# Designing an antibody against YbcJ

The target is the ribosome-associated protein YbcJ, an S4-like RNA-binding protein from Desulfofustis. The binder is an antibody Fv with a heavy chain (HC) and a light chain (LC). Every complex here is a computer model, and every binding outcome is a prediction drawn from those models.

Target sequence: MEPICKHLRPPHFPTDDQMKEHVVEIGGYPIRLGQFLKHASVVSDGAAAKELIRTHRIEVNGVIETRRGRQLQPGDRVCFDTTCYICR

Starting design: VH: EVQLVESGGGLVQPGGSLRLSCAASGFSLSNSYMHWVRQAPGKGLEWVAYINTNNGYTYYADSVKGRFTISADTSKNTAYLQMNSLRAEDTAVYYCAREVFDPYRRTSAFAYWGQGTLVTVSS VL: DIQMTQSPSSLSASVGDRVTITCRASQSILNFLAWYQQKPGKAPKLLIYSASTLQSGVPSRFSGSRSGTDFTLTISSLQPEDFATYYCQQTLDRAGFTFGQGTKVEIK

The two are predicted to dock like this:
């Protein structure tokens, strides 16, 4: 997880939800969902990727995906909660 | 100030239908995970359903799947729970709750709750 | 489905006592664990999220900890206003953000 802020004081939960989109450059296709989440820095390792995927936290193109080996294509939209990552 | 206000509860016979509303203020529903949680009298909390208002994705507890429908109307800033084929075991106080995300910790919790609306299913 | 086993189901304690409530997840939930307080006739109130992070406005006598799949809520010095039922909740698996069955805390 990339730090957003260096402050040591924990932030209060925000009052507004924010949809964020990030374009992620991929060196080659296909890329598997588990590898994509590591590549996009959503998780730090494969074990964390496995847990997020199997627990219905990840959507691909608006549909819950539970397969860590799901192959992604350019233009696919991978969402973790309110943050989405576009495969380029 | 974030507020959630449920309405639409009441007495209904088994097999009947009821629609609950959750009116939101202080934030926009357009980018929200909204949940319904129920509590039968003298019992604990039971998660019921959620909607992701960005893409309309919904998910339901097995106990209500096929009978309940969660929806949202972002123009009215209101979420709904349509309850069909009601059963005695659906008797509960129904809360709506807003899931809030901590981007630093990449976790979430239900930071805001309504005060609940009572649904009684009895013949 | 992730089961949350909460203990004890009830306890009685005196003002000033240290109270500990535990919650065990049936499988890994990382730090995706929240604690709620509910007083009679009221909606639940978020106390702790991310297993150990105190929600704004919650007194510092409340704390949370994690050891593997075991989670603990501690009230370091129980106050009369802490009479309530406490719930843990896993917030990882969206196939049902399941709650523990609750712990009723009674003040002697």
């Amino acid at each position: 997880m990339e730090p957003i802020c260096k402050h040591l004081r924990p932030p209060h939960f925000p009052t507004d939800d924010q949809m964020k989109e990030h374009v992620v450059e991929i060196g080659g296709y296909p890329i598997r969902l588990g590898q994509f989440l590591k590549h996009a820095s959503v998780v730090s390792d494969g074990a964390a990727a496995k847990e997020l995927i199997r627990t219905h936290r990840i959507e691909v193109n608006g549909v819950i995906e539970t397969r860590r080996g799901r192959q992604l294509q350019p233009g696919d939209r991978v969402c973790f909660d309110t943050t989405c990552y576009i495969c380029r | 100030e974030v507020q959630l206000v449920e309405s639409g509860g009441g007495l209904v016979q088994p097999g009947g239908s009821l629609r609950l509303s959750c009116a939101a203020s202080g934030f926009s529903l357009s980018n929200s995970y909204m949940h319904w949680v129920r509590q039968a009298p003298g019992k604990g909390l039971e998660w019921v359903a959620y909607i992701n208002t960005n893409n309309g994705y919904t998910y339901y507890a097995d106990s209500v799947k096929g009978r309940f429908t969660i929806s949202a109307d972002t123009s009215k800033n209101t979420a709904y729970l349509q309850m069909n084929s009601l059963r005695a075991e659906d008797t509960a106080v129904y809360y709506c709750a807003r899931e809030v995300f901590d981007p630093y910790r990449r976790t979430s919790a239900f930071a805001y709750w309504g005060q609940g609306t009572l649904v009684t299913v009895s013949s | 489905d992730i089961q949350m086993t909460q203990s004890p189901s009830s306890l009685s304690a005196s003002v000033g006592d240290r109270v500990t409530i535990t919650c065990r997840a049936s499988q890994s939930i990382l730090n995706f664990l929240a604690w709620y307080q509910q007083k009679p006739g009221k909606a639940p109130k978020l106390l702790i999220y991310s297993a150990s992070t105190l929600q704004s406005g919650v007194p510092s006598r409340f704390s949370g900890s994690r050891s593997g799949t075991d989670f603990t809520l501690t009230i370091s010095s129980l106050q009369p206003e802490d009479f309530a039922t406490y719930y843990c909740q896993q917030t990882l698996d969206r196939a049902g953000f399941t709650f523990g069955q609750g712990t009723k805390v009674e003040i002697k």

Numbering runs sequentially along each chain. Binder residues are marked HC or LC, and all others belong to the target.

The site combines a helical segment around Thr55, the adjoining loop residues His56 and Arg57, and a neighboring surface that includes Phe13, Met19, Glu59 and Asp81. At the start, LC CDR3 lies along Thr55 to Arg57, while the HC loops cover much of the rest. Each step mutates the best design so far and is compared with it.

## 1. HC D102G

This mutation is predicted to be neutral. In CDR3, HC Asp102 packs against target Phe13, which glycine only grazes. The pose shifts, losing contacts with Thr15 but also separating HC Glu99 from the like-charged Asp81. These effects may cancel, and the starting design stays.

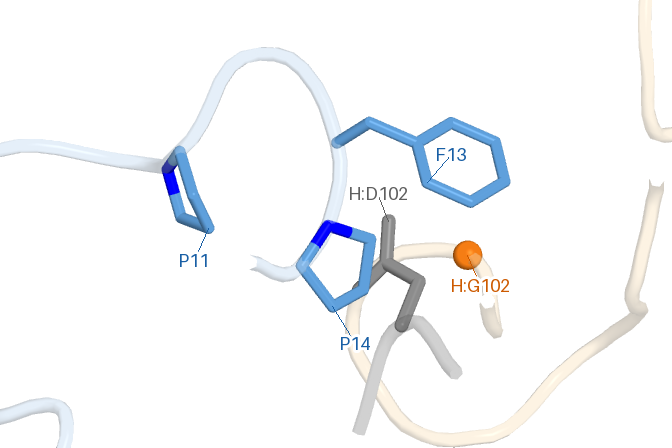
HC D102G near target Pro11, Phe13 and Pro14, with the old side chain in gray, the new one in orange and target residues in blue. Here and below, any dashes link polar atoms that lie close in one sampled model; the text counts only contacts that most of the models share.

## 2. HC Y57R

The calculation favors this mutation. HC Tyr57, in CDR2, simply packs on target Ile64. Arginine keeps that packing and adds a salt bridge to Glu59 and a hydrogen bond to the Gly62 backbone. Its long side chain can lie against a hydrophobic residue while its charged tip reaches polar partners, which probably explains the gain. HC Y57R is carried forward.

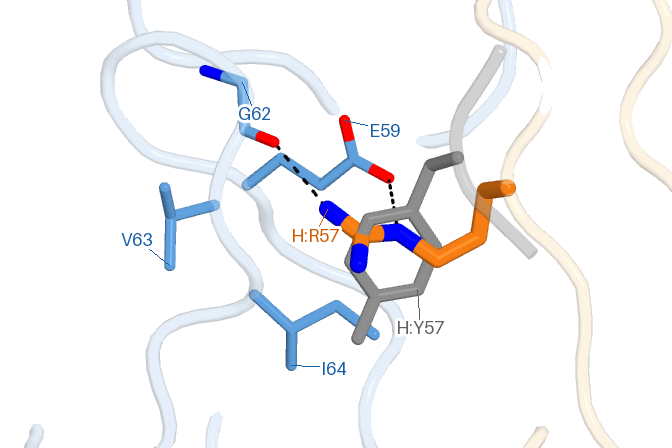
HC Y57R with target Glu59, Gly62, Val63 and Ile64.

## 3. HC R98N + LC F97D

This pair is predicted to be strongly deleterious, and no reliable complex emerges. HC Arg98, at the base of CDR3, had formed a salt bridge with target Asp17 and a hydrogen bond to the Thr15 backbone. Asparagine is shorter and uncharged. LC Phe97 hardly reaches Arg57, but replacing its ring with a charge could disturb the antibody's own packing. Either mutation could be responsible.

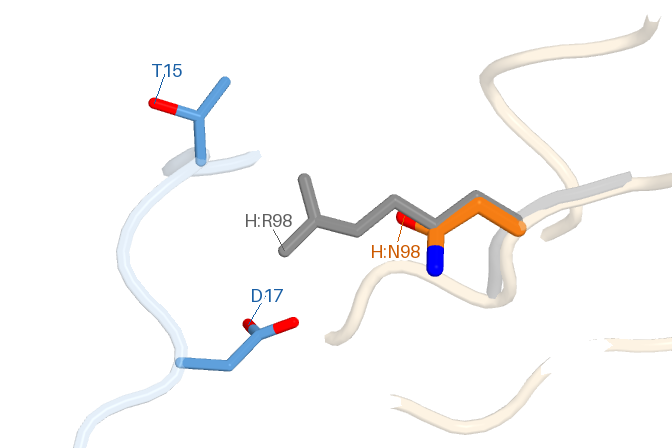
HC R98N near target Thr15 and Asp17, with the variant laid onto the earlier design's pose.

## 4. LC A95R

The modelled interaction gets stronger. LC Ala95, in CDR3, rests against target His56. Arginine preserves this contact and donates a hydrogen bond to the backbone of Arg54, apparently outweighing the nearness of their two positive charges. HC Tyr59 also gains packing and a hydrogen bond with His56, while LC Asp93 loses its bond to that residue. LC A95R joins the best design so far.

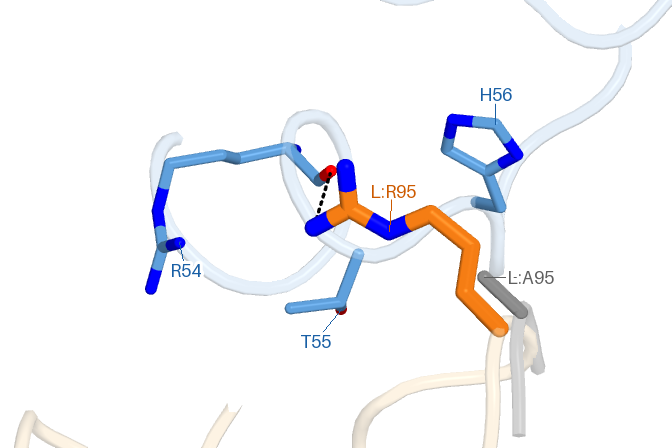
LC A95R beside target Arg54, Thr55 and His56.

## 5. LC T91Q

This substitution is strongly disfavored by the calculation. LC Thr91, in CDR3, hydrogen-bonds to target Arg57 through its own backbone, and glutamine does the same. Elsewhere, packing is gained on Phe80 and Phe13 and lost on His12. These contacts do not explain so large a penalty, though the longer side chain may fit poorly within the antibody. Threonine stays.

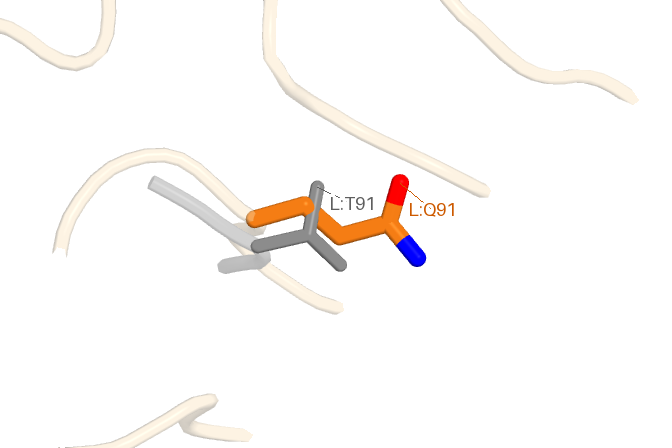
LC T91Q, with no target residue close enough to be drawn.

## 6. LC L92Q + LC R94H

Together these are predicted to be highly deleterious, leaving the binding pose uncertain. Both lie in CDR3. LC Leu92 had packed on target Thr55, with its backbone bonded to Arg57. LC Arg94 had made a backbone-to-backbone hydrogen bond with Thr55, packed on His56 and Arg57, and formed a salt bridge with Asp81. Glutamine is more polar than leucine, and histidine lacks arginine's reach and dependable charge, but their effects cannot be separated.

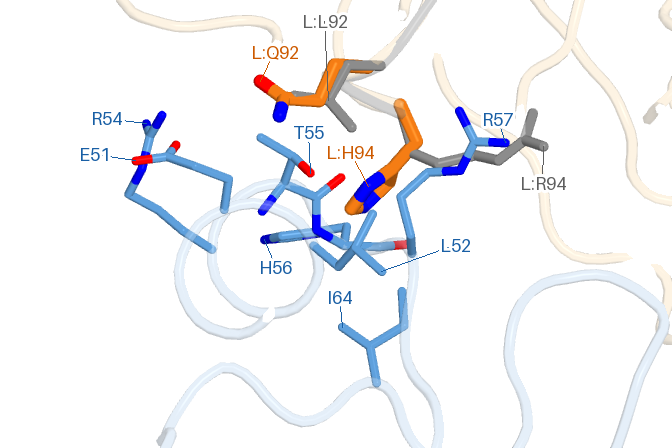
LC L92Q + LC R94H near target Thr55, His56 and Arg57, with the variant laid onto the earlier design's pose.

## 7. HC R105K

The modelled interaction gets weaker. HC Arg105, in CDR3, sits near the like-charged target Arg9, and lysine makes only marginal contact there. Next door, HC Arg106 trades a hydrogen bond to Tyr85 for one to the Val42 backbone. That rearrangement might matter, but the cause is unclear. Conserving charge does not guarantee a harmless substitution, and arginine stays.

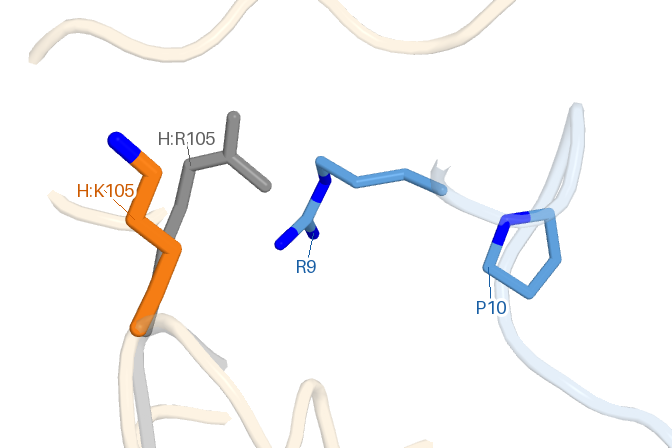
HC R105K near target Arg9 and Pro10.

## 8. HC Y104M + LC L30R

The calculation strongly disfavors this combination and cannot place the binder with confidence. HC Tyr104, in CDR3, had packed on target Pro10, and LC Leu30, in CDR1, on the helix at Ala48 and Glu51. Arginine might in principle pair with Glu51, but it replaces a compact hydrophobic contact, while methionine removes an aromatic ring. Neither can be blamed individually.

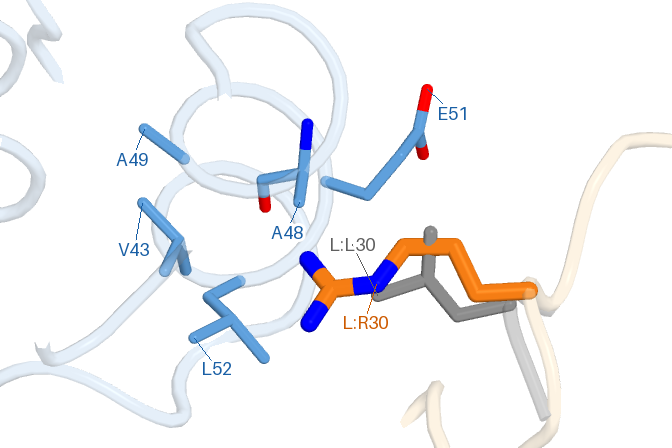
LC L30R near target Ala48, Glu51 and Leu52, with the variant laid onto the earlier design's pose.

## 9. HC V100P + HC Y104D

These two CDR3 mutations are predicted to be beneficial. HC Val100 had packed on target Phe13, whereas proline just brushes Asp16. At HC position 104, tyrosine's packing on Pro10 gives way to a salt bridge between aspartate and Lys20. The pose shifts: HC Phe101 leaves Asp81 and gains Met19, HC Asp102 leaves Phe13, and HC Asn55 loses its hydrogen bond to Glu59.

The new charge pair and a loop stiffened by proline could both contribute. Both mutations are carried forward.

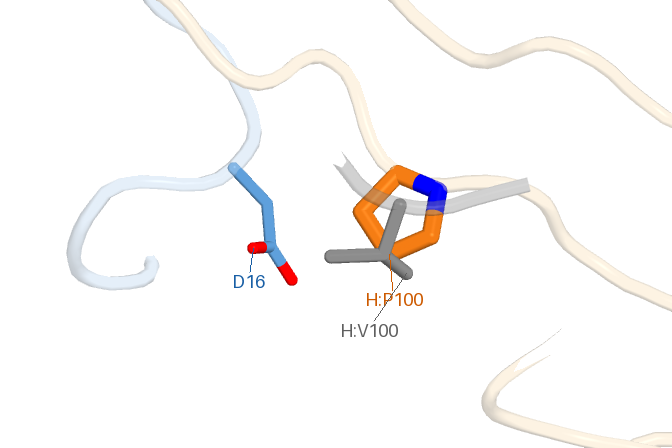
HC V100P near target Asp16, with the old binder laid onto the new pose.

## 10. HC N31S + HC Y33K

The modelled interaction becomes much weaker. In CDR1, HC Asn31 packs on target Asp17, which serine scarcely reaches. HC Tyr33 packs on Thr82, whereas lysine forms a salt bridge with Asp81. However, the pose moves, bringing HC Glu99 close to Asp81 as well. LC Arg94 loses its backbone bond with Thr55 and its packing on His56, and LC Arg95 loses its bond to Arg54. The new salt bridge seems poor compensation for this disruption.

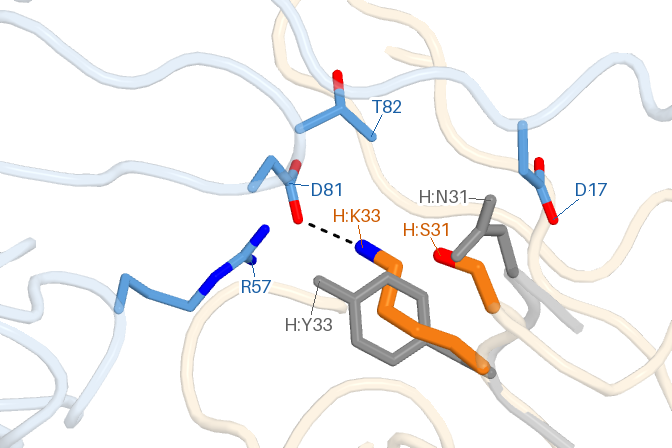
HC N31S + HC Y33K with target Asp17, Arg57, Asp81 and Thr82.

## 11. HC Y33A + HC N54R

This pair is heavily disfavored by the calculation. Alanine at HC position 33 gives up tyrosine's packing on target Thr82 and finds no lasting partner. In CDR2, HC Asn54 only skims Met19, while arginine packs on it, bonds to the Thr15 backbone and forms a salt bridge with Asp16. The pose shifts, and HC Phe101 loses Met19. Removing tyrosine may be the main cost, but arginine is not tested alone.

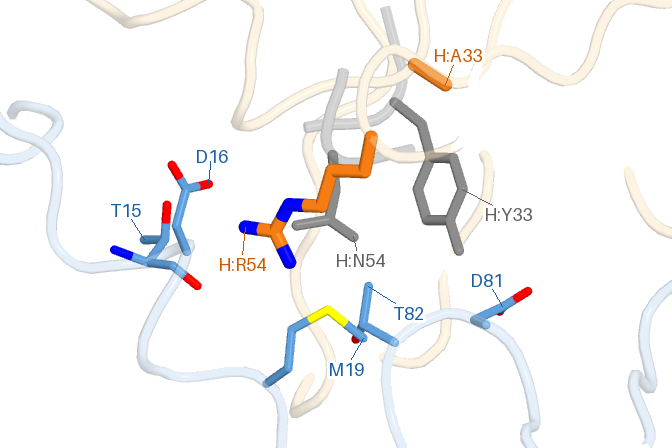
HC Y33A + HC N54R with target Thr15, Asp16, Met19, Asp81 and Thr82.

## 12. HC Y33K

On its own, this mutation is predicted to be strongly deleterious. The complex in which HC Tyr33 packs on target Thr82 gives way to one with no dependable pose. Lysine is therefore enough to cause a large loss without the HC N31S of step 10. All three variants lacking this tyrosine fare far worse, suggesting that its ring supports the interface in a way that lysine and alanine do not.

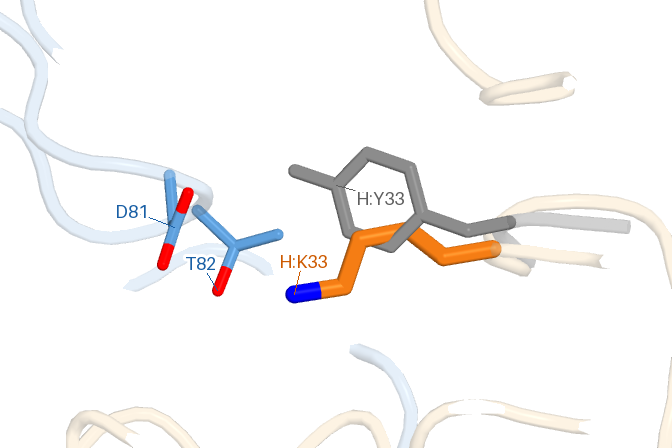
HC Y33K near target Asp81 and Thr82.

## 13. HC Y59L

The calculation disfavors this change. HC Tyr59, in CDR2, both packs on target His56 and hydrogen-bonds to it. Leucine makes no persistent target contact, and the pose shifts. Hydrophobicity alone appears insufficient here, since leucine has neither tyrosine's reach nor its hydroxyl group.

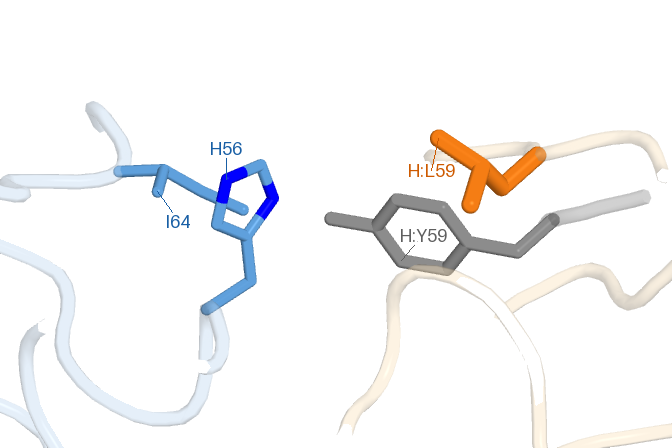
HC Y59L near target His56 and Ile64.

## 14. HC F101Y + LC R95T

With these CDR3 mutations, the modelled interaction weakens. HC Phe101 packs on target Met19 and Thr82, but tyrosine keeps only Thr82. At LC position 95, threonine still packs on His56 but lacks arginine's bond to the Arg54 backbone. In the shifted pose, HC Arg106 gains contacts with Ser41 and Phe80. Losing the Arg54 bond fits the lesson of step 4, although either mutation could contribute.

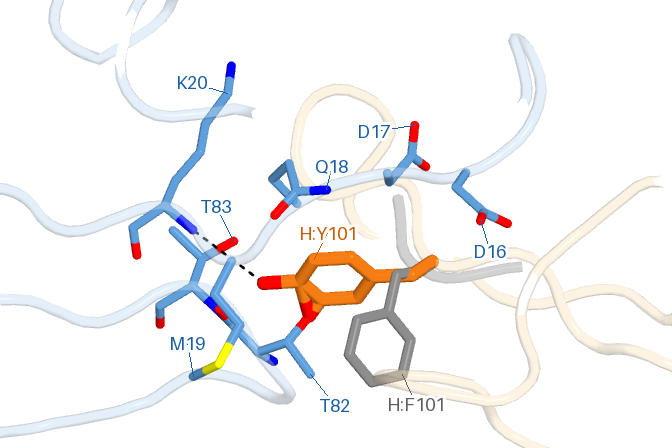
HC F101Y with target Asp17, Met19 and Thr82.

## 15. LC Y49I

The predicted effect is neutral. The framework residue LC Tyr49 has no stable target contact by this stage, and isoleucine barely reaches target Arg9. The pose shifts and HC Asp102 gains a backbone-to-backbone hydrogen bond with Asp16, without a net benefit. The position appears peripheral, and tyrosine is retained.

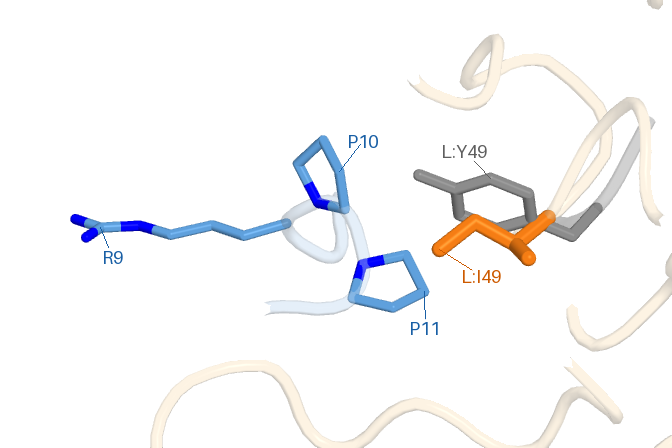
LC Y49I near target Arg9, Pro10 and Pro11.

## The final design and what the target wants

The overall best design comes from step 9 and carries HC Y57R + HC V100P + HC Y104D + LC A95R. It is predicted to bind far better than the starting design, with a confidently modelled interface.

Final design: VH: EVQLVESGGGLVQPGGSLRLSCAASGFSLSNSYMHWVRQAPGKGLEWVAYINTNNGRTYYADSVKGRFTISADTSKNTAYLQMNSLRAEDTAVYYCAREPFDPDRRTSAFAYWGQGTLVTVSS VL: DIQMTQSPSSLSASVGDRVTITCRASQSILNFLAWYQQKPGKAPKLLIYSASTLQSGVPSRFSGSRSGTDFTLTISSLQPEDFATYYCQQTLDRRGFTFGQGTKVEIK

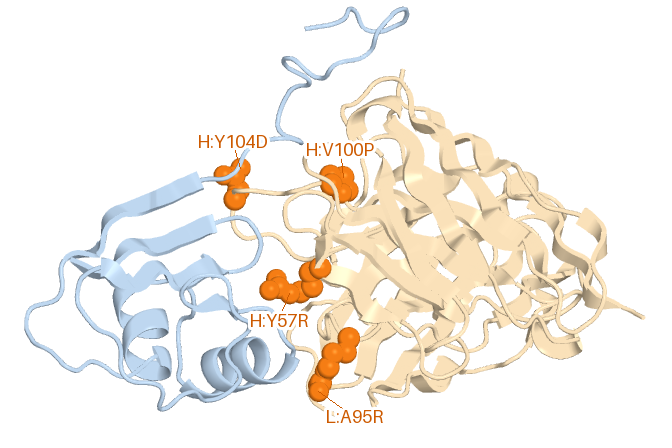
The whole final complex, with the target in pale blue, the binder in pale orange and side chains that differ from the start as orange spheres.

The predictions favor an LC CDR3 that grips target Arg54 to Arg57, largely through hydrogen bonds involving backbone. Arginine suits LC position 95, where it reaches the Arg54 backbone, and the small LC Thr91 is preferred to glutamine. LC Leu92 on Thr55, LC Arg94 with its bridge to Asp81, and LC Leu30 on the helix also look worth keeping, though they were changed only in pairs.

On the HC side, the calculation favors tyrosine at position 33 against target Thr82, tyrosine at 59 against His56, and arginine at 57 spanning Glu59, Gly62 and Ile64. With evidence only from paired mutations, it also supports HC Arg98 near Asp16 and Asp17, HC Phe101 on Met19 and Thr82, and HC Pro100 together with HC Asp104, which pairs with Lys20.

The predictions argue against replacing the two contact tyrosines, swapping HC Arg105 for lysine, or adding salt bridges at the expense of existing packing and backbone bonds. New charges are favored where the LC grip on Thr55 to Arg57 survives.